The starting design is a nanobody directed at a J domain-containing protein from Cyanophyceae. All structures and binding outcomes here are computer predictions, not measurements.

Target: MATTPLTPKVQEEITKLSQKSQKSETFSKDQELTEKYDRILKTPSEKPSKIQPLKIQDLKEAIYEHFGVKNTDELKKSERFKMATDGMDELNFAEKQTWEMLYRKWIDILPDETNEEGYGCINGSNIFKYFRPWQVFNLDSKTATQDDIKTAFRQLSKIYHPDNQETGDRKIFERLMQMYNSLIPAIPKKS

Starting nanobody: QVQLVESGGGLVQAGGSLRLSCAASGFTGPIYSMRWYRQAPGKEREWVAAILRHVPPPYYADSVKGRFTISRDNAKNTVYLQMNSLKPEDTAVYYCNVRAAIPGGPSEDYWGQGTQVTVSA

Co-folded model of the target and the binder:
């Protein structure tokens, strides 16, 4: 997969927001994470078994850093967090699965869900846990054209469209359509 | 401007070693993860290894465990993939992926252009 160019407008916005974020409060957090990292790098890598799920505290720390807060009480009061979660079902912050959902949405793929297989998994992504259309279509957002997106969707539709008696699936196809529509608005495109 | 530049690919005989590098620049927010993926001709892209900001230790796909080591140099903002005991099935274009914060939104993926690794029998 090659690098996908972003539109100039999107690239400019990302740069502005990244510059603001980088200047805020990352210095002492970066130092703390560097020390954790150095400990791990000095230990011989050994992975004799399956990937361990993240601990709830690791999930929390990532979410706190993302939203610029120190703890759950500050998170609940955060206007950024309230806006980011507006319209979602009530969140139970005592449950690990709440933090896993927030992590999937705002931070990254859970390590034990990388290259996931089974129902609903396409190109290593569970399409019901993650909304990652570029990965699902095996395209790079910086280089993919609208024709590339349409071609990828047609190929997936041949497999998953409900009319395919062997492999069709309405839930998967509807989710793929959501992903397609997120990349190709209903209004006609200019290349 | 965000840039990811992979280097270190090449032609090597089976049993040999290569070290890939991915130099990251232009990021102004936290980098949450750095990953290596690979894509062999006619195959889907697959994940190879990852370093996560908040969660040591590194993670590896089963097909490369014990042979590949991912590491990071924070001073250079560079991630490495040390590939030992290379096999012909490791032949692929290797891509660096960075996931980083975007204020006000979900994190985003950034991809390098890829570096070719070819392992001859």
């Amino acid at each position: 997969m090659a690098t996908t160019p972003l539109t100039p407008k999107v690239q400019e916005e990302i740069t502005k927001l990244s510059q603001k974020s980088q200047k805020s409060e990352t210095f002492s957090k970066d130092q703390e994470l560097t020390e954790k990292y150095d400990r791990i790098l000095k230990t011989p890598s050994e992975k004799p078994s399956k990937i361990q799920p993240l601990k709830i505290q690791d999930l929390k720390e990532a979410i706190y850093e993302h939203f610029g807060v120190k703890n759950t009480d500050e998170l609940k009061k955060s206007e950024r967090f309230k806006m980011a979660t507006d319209g979602m079902d009530e969140l139970n912050f005592a449950e690990k699965q709440t933090w896993e959902m927030l992590y999937r949405k705002w931070i990254d793929i859970l390590p034990d869900e990388t290259n996931e297989e089974g129902y609903g998994c396409i190109n290593g992504s569970n399409i019901f846990k993650y909304f990652r259309p570029w990965q699902v279509f095996n395209l790079d957002s910086k280089t993919a054209t609208q024709d590339d997106i349409k071609t990828a969707f047609r190929q997936l539709s041949k497999i998953y469209h409900p009319d395919n008696q062997e492999t069709g699936d309405r839930k998967i196809f509807e989710r793929l359509m959501q992903m397609y529509n997120s990349l190709i608005p209903a209004i006609p495109k200019k290349s | 401007q965000v840039q990811l530049v992979e280097s270190g690919g090449g032609l090597v005989q089976a049993g040999g070693s290569l070290r890939l590098s991915c130099a990251a620049s232009g990021f102004t927010g936290p980098i949450y993860s750095m990953r290596w993926y690979r894509q062999a001709p006619g195959k889907e892209r697959e994940w190879v290894a990852a370093i996560l900001r908040h969660v040591p230790p590194p993670y590896y796909a089963d097909s490369v465990k014990g042979r590949f080591t991912i590491s990071r140099d924070n001073a250079k903002n560079t991630v490495y993939l040390q590939m030992n005991s290379l096999k012909p099935e490791d032949t692929a274009v290797y891509y660096c992926n960075v996931r980083a914060a975007i204020p006000g939104g979900p994190s985003e993926d950034y991809w390098g252009q890829g570096t070719q690794v070819t392992v001859s029998a």

Numbering runs sequentially along each chain, not by an antibody scheme, and residues belong to the nanobody unless marked as the target's.

The nanobody sits across helices and neighbouring loops. CDR1 and CDR3 converge on the target's Trp106 to Asp108 stretch, CDR2 reaches target Glu65 and Pro111, and framework Trp47 rests on target Ile51, Thr114 and Asn115. Each variant is built on the baseline, the best design so far.

## Variant 1: position 104

The replacement p.Gly104Phe adds an aromatic ring in CDR3, where glycine only grazes target Arg80. The mutant should, by prediction, bind more avidly than the starting design, and it becomes the baseline.

Phe104 finds no steady partner. The pose shifts, bringing framework Glu44 and Gln113 to target Lys36 and Asp140 respectively, while Arg53 stops packing on target Glu65 and Gly105 loses its backbone hydrogen bond to target His66. The contacts do not clearly explain the gain.

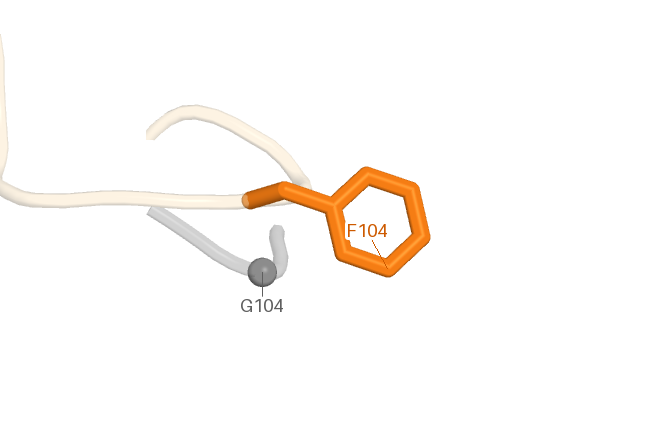
The p.Gly104Phe site, with the old residue gray and the new orange; target residues, blue in these close-ups, are too distant to appear. Here and below, any dashes link polar atoms that lie close in one sampled model; the discussion ignores those that don't recur across predictions.

## Variant 2: position 106

CDR3's Pro106 packs against target Trp106. Per the model, binding after p.Pro106Ile moves sharply downward from the baseline.

Isoleucine still meets the tryptophan, but the pose changes and the newly gained framework contacts disappear. Proline's ring probably shapes the loop in a way hydrophobicity cannot replace.

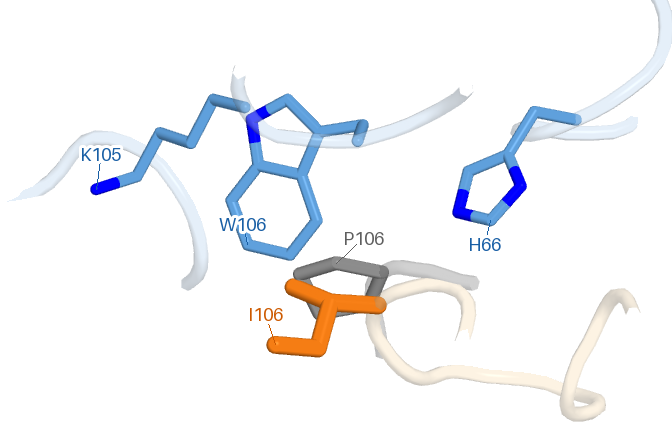
p.Pro106Ile beside target His66, Lys105 and Trp106, with the old binder laid onto the new pose.

## Variant 3: position 29

Gly29 in CDR1 has no steady target contact. At first pass, p.Gly29Phe seems to hurt predicted binding badly.

No reliable pose emerges. With no contact to lose, the cause may lie within CDR1, which could need glycine's flexibility or small size.

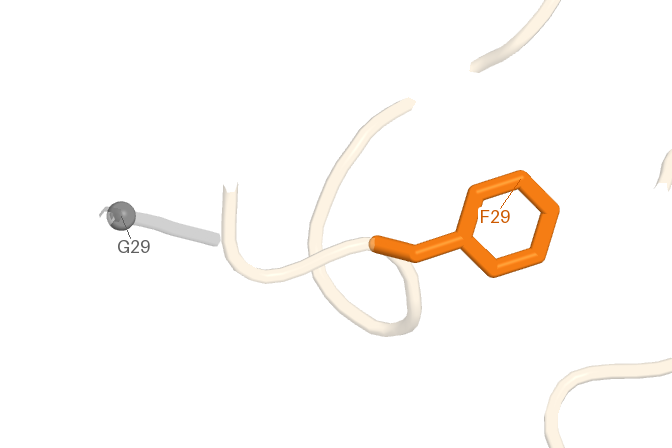
p.Gly29Phe laid onto the earlier design's pose, with no target residue near enough to draw.

## Variant 4: position 105

Gly105 in CDR3 brushes target Trp106. The p.Gly105Ser mutant is expected to bind less avidly than the baseline.

Serine only skims target His66 and Trp106. In the shifted pose, Phe104 reaches target Arg80, but Arg99 stops packing on target Ile107 and the added framework contacts vanish. A side chain here may restrict how the loop turns.

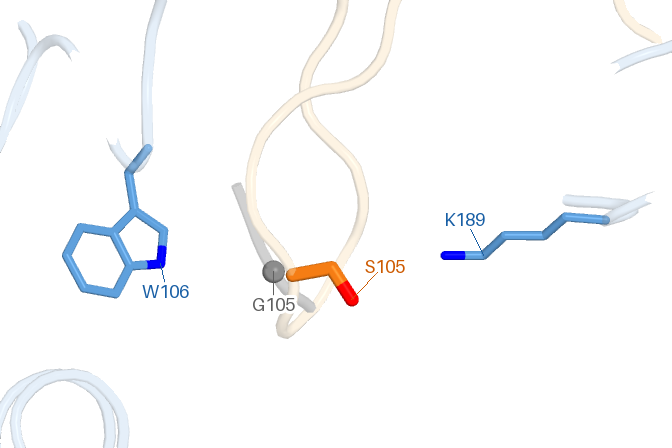
p.Gly105Ser with target Trp106 and Lys189.

## Variant 5: position 99

CDR3's Arg99 forms a salt bridge with target Asp108 and a hydrogen bond to the backbone of target Ile107, packing on both, though it lies near the like-charged target Arg132. Modelled binding after p.Arg99Leu falls far below the baseline.

Leucine keeps only the packing on target Asp108, and the pose moves. Losing the polar bonds apparently outweighs any relief from charge repulsion.

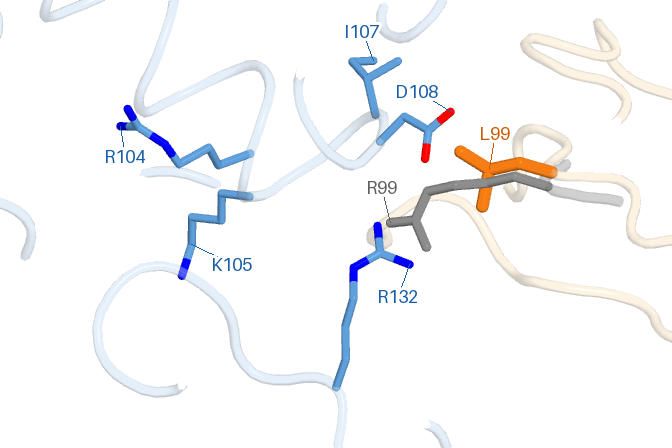
p.Arg99Leu among target Arg104, Lys105, Ile107, Asp108 and Arg132.

## Variant 6: position 106

With p.Pro106Glu, an acid replaces the proline that rests on target Trp106. The replacement seems to hurt predicted binding.

Glutamate keeps that packing and adds a salt bridge to target Lys105, but the pose shifts and the added framework contacts are again lost. The charge pair may explain why it costs less than isoleucine, though neither supplies proline's rigidity.

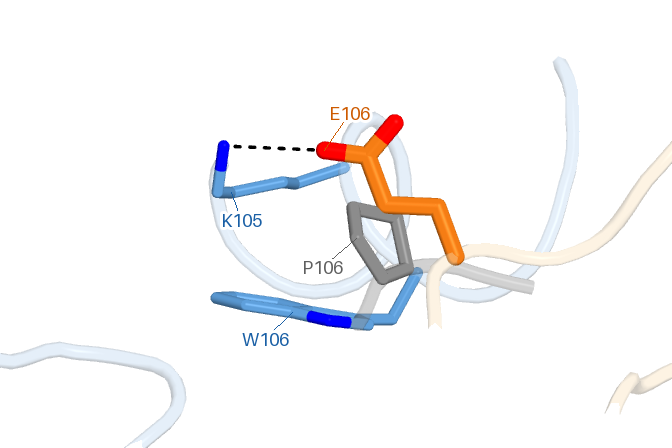
p.Pro106Glu with target Lys105 and Trp106.

## Variant 7: position 32

Tyr32 in CDR1 hydrogen-bonds to target His66 and packs on target Ile107. The p.Tyr32Arg mutant is predicted to bind far less avidly than the baseline.

In an altered pose, arginine still bonds to target His66, packs against it and pairs with target Glu65, but leaves target Ile107. The aromatic ring's fit against that hydrophobic side chain seems worth more than a new salt bridge.

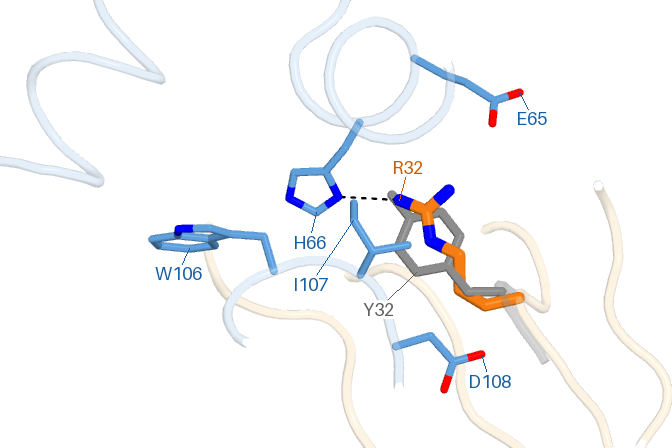
p.Tyr32Arg among target Glu65, His66, Trp106, Ile107 and Asp108.

## Variant 8: position 32

The replacement p.Tyr32Thr puts a small hydroxyl-bearing residue where tyrosine spans target His66 and Ile107. Per the model, binding drops steeply from the baseline.

The complex has no dependable pose. Threonine is probably too short to span those residues and, like arginine, lacks the ring.

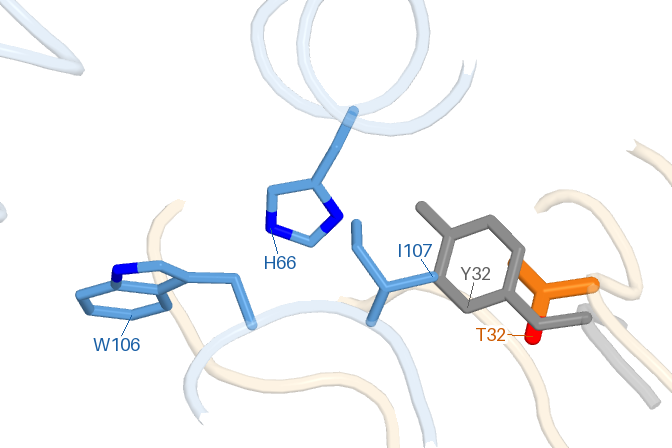
p.Tyr32Thr with target His66, Trp106 and Ile107.

## Variant 9: position 105

The replacement p.Gly105Ala adds just a methyl group to the glycine grazing target Trp106. It appears to weaken predicted binding.

Alanine makes only glancing contact with target His66 and Trp106, and the pose shifts, shedding the added framework contacts. Since both alanine and serine cost something, the loop may need backbone angles that favor glycine.

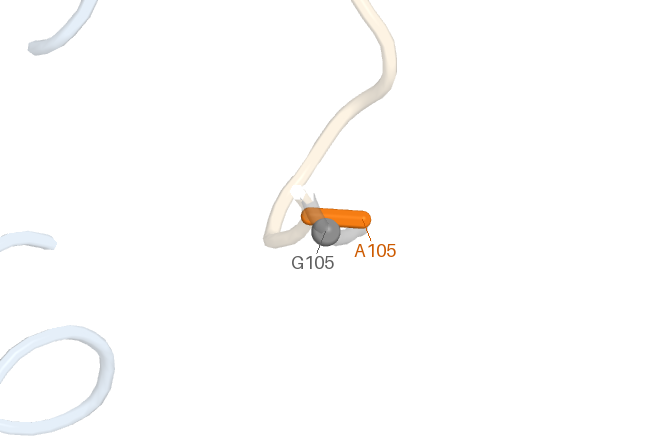
p.Gly105Ala, with the old binder laid onto the new pose and no target residue near enough to draw.

## Variant 10: position 33

Ser33 in CDR1 hydrogen-bonds to target Asp108. The p.Ser33Leu mutant should, as modelled, bind much less avidly than the baseline.

Its placement on the target is uncertain. Leucine cannot offer the hydrogen bond and probably crowds the carboxylate with nonpolar bulk.

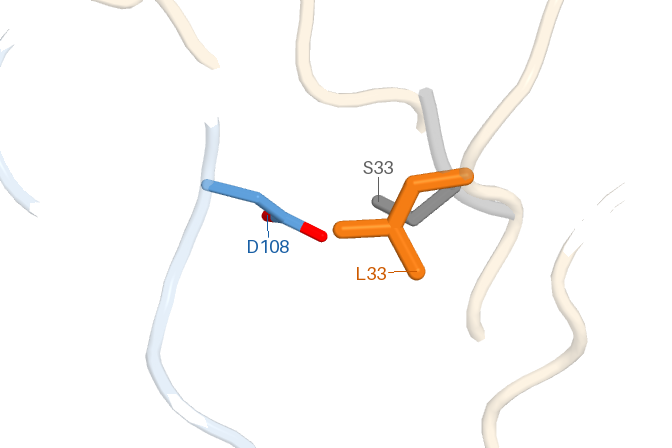
p.Ser33Leu laid onto the earlier design's pose, beside target Asp108.

## Variant 11: position 52

Leu52 in CDR2 packs on target Pro111. Computed binding after p.Leu52Glu moves far downward relative to the baseline.

No trustworthy pose is found. A charge is likely a poor partner for the nonpolar proline ring, and nearby target Asp108 may repel it.

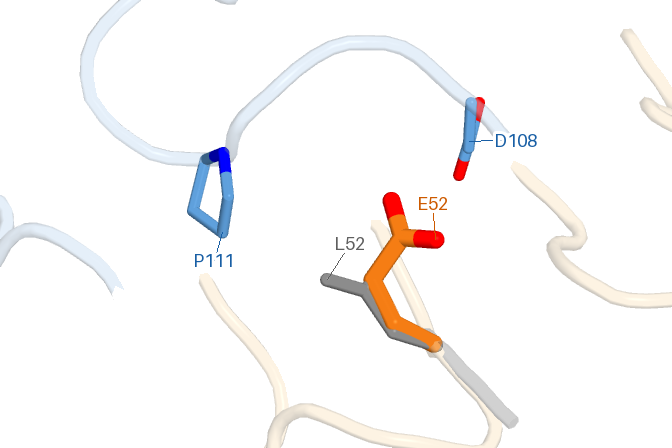
p.Leu52Glu laid onto the earlier design's pose, near target Asp108 and Pro111.

## Variant 12: position 35

CDR1's Arg35 forms a salt bridge with target Asp108 and packs on target Ile109. The replacement p.Arg35Thr looks very damaging to predicted binding.

The nanobody has no convincing placement. Threonine lacks both arginine's charge and its reach, which presumably leaves the aspartate short of an important partner.

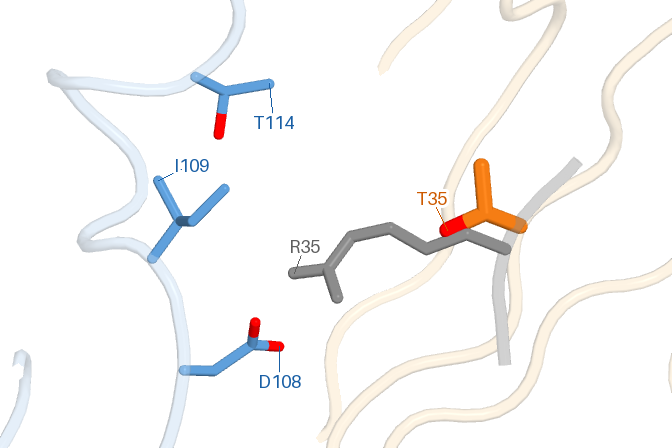
p.Arg35Thr with target Asp108, Ile109 and Thr114.

## Variant 13: position 109

Asp109 in CDR3 packs against target Arg132 and forms a salt bridge with it. The p.Asp109Ser mutant is expected to bind more avidly than the baseline, and it becomes the new baseline, retaining Phe104.

Serine has no steady target contact, and the shifted pose also takes Glu44 off target Lys36 and Asn123. These losses do not explain the improvement, but they suggest that this salt bridge is dispensable.

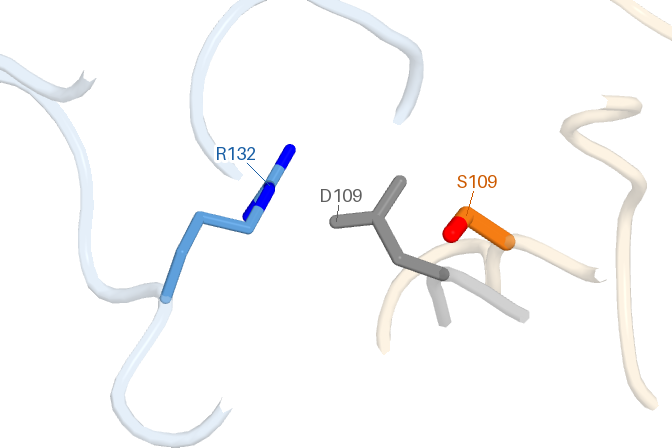
p.Asp109Ser with target Arg132.

## Variant 14: position 105

Gly105 now lightly touches target His66 and Trp106. Per the model, p.Gly105Asn moves binding downward from the new baseline.

Asparagine makes the same faint contacts. The pose shifts, adding hydrogen bonds from framework Tyr37 and Trp47 to target Thr114 and Asn115 respectively, yet these do not compensate. Lost loop flexibility is again a plausible cause.

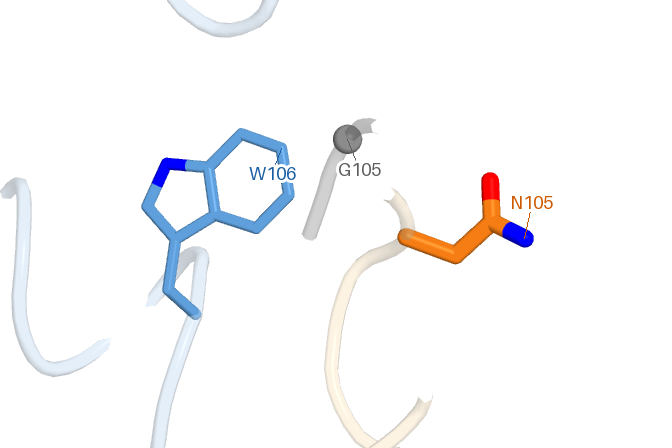
p.Gly105Asn with target Trp106.

## Variant 15: position 53

CDR2's Arg53 packs on target Glu65 in this baseline and forms a salt bridge with it. On prediction, p.Arg53His seems to hurt binding severely.

Histidine manages only a hydrogen bond to the glutamate, while Pro106 and Ser107 slip from target Trp106 to target Lys105. A shorter, mostly neutral side chain probably cannot anchor the pose as arginine does.

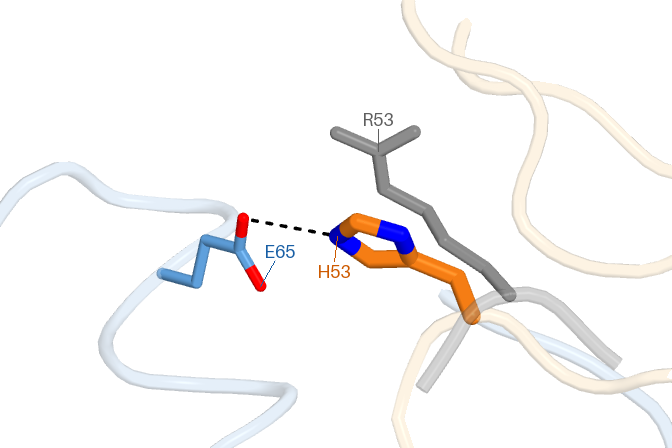
p.Arg53His with target Glu65.

## Variant 16: position 29

The replacement p.Gly29Phe returns on the current baseline, where Gly29 still has no steady partner. The mutant is predicted to bind far less avidly than that baseline.

Once more the pose is unresolved. The same result in both backgrounds suggests a problem local to CDR1.

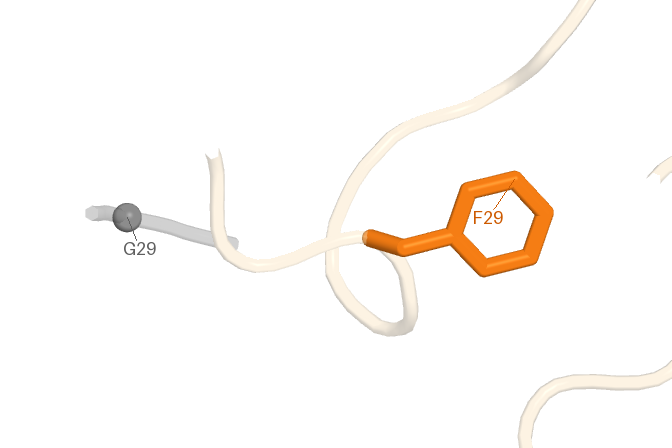
p.Gly29Phe laid onto the earlier design's pose, with no target residue within drawing range.

## Variant 17: position 105

With p.Gly105Tyr, a large ring replaces the glycine skimming target His66 and Trp106. Modelled binding moves downward relative to the baseline.

Tyr105 hydrogen-bonds to target His66, but through its backbone, which needs no ring. Small, polar and aromatic replacements all fall short here, consistent with a role for glycine in loop shape.

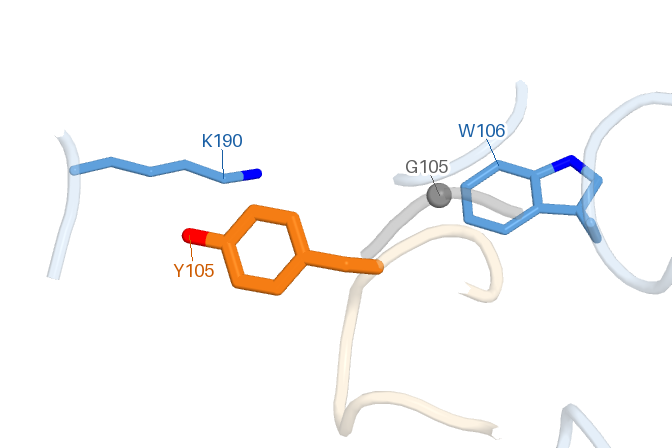
p.Gly105Tyr with target Trp106 and Lys190.

## The resulting design

The best design carries p.Gly104Phe + p.Asp109Ser. It is predicted to bind better than the start, with a confidently modelled interface.

Final nanobody: QVQLVESGGGLVQAGGSLRLSCAASGFTGPIYSMRWYRQAPGKEREWVAAILRHVPPPYYADSVKGRFTISRDNAKNTVYLQMNSLKPEDTAVYYCNVRAAIPFGPSESYWGQGTQVTVSA

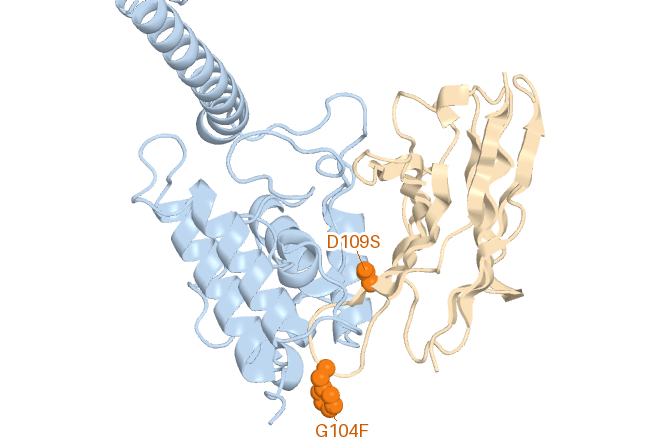
The whole final complex, with the target pale blue, the binder pale orange and the side chains of p.Gly104Phe + p.Asp109Ser as orange spheres.

The predictions favor positive and polar partners for the target's acids: Arg35, Arg99 and small Ser33 around target Asp108, and Arg53 against target Glu65. They also favor aromatic Tyr32 between target His66 and Ile107, nonpolar Leu52 on target Pro111, and Pro106 on target Trp106. Trp47, Tyr59 and Ser107 contribute contacts too, but are untested.

The modelled gains come from Phe104 and Ser109, neither of which steadily touches the target, so they may act through CDR3's shape. The predictions argue against bulk at Gly29, side chains at Gly105, removing the anchoring arginines, and trading a well-fitted ring for a new salt bridge.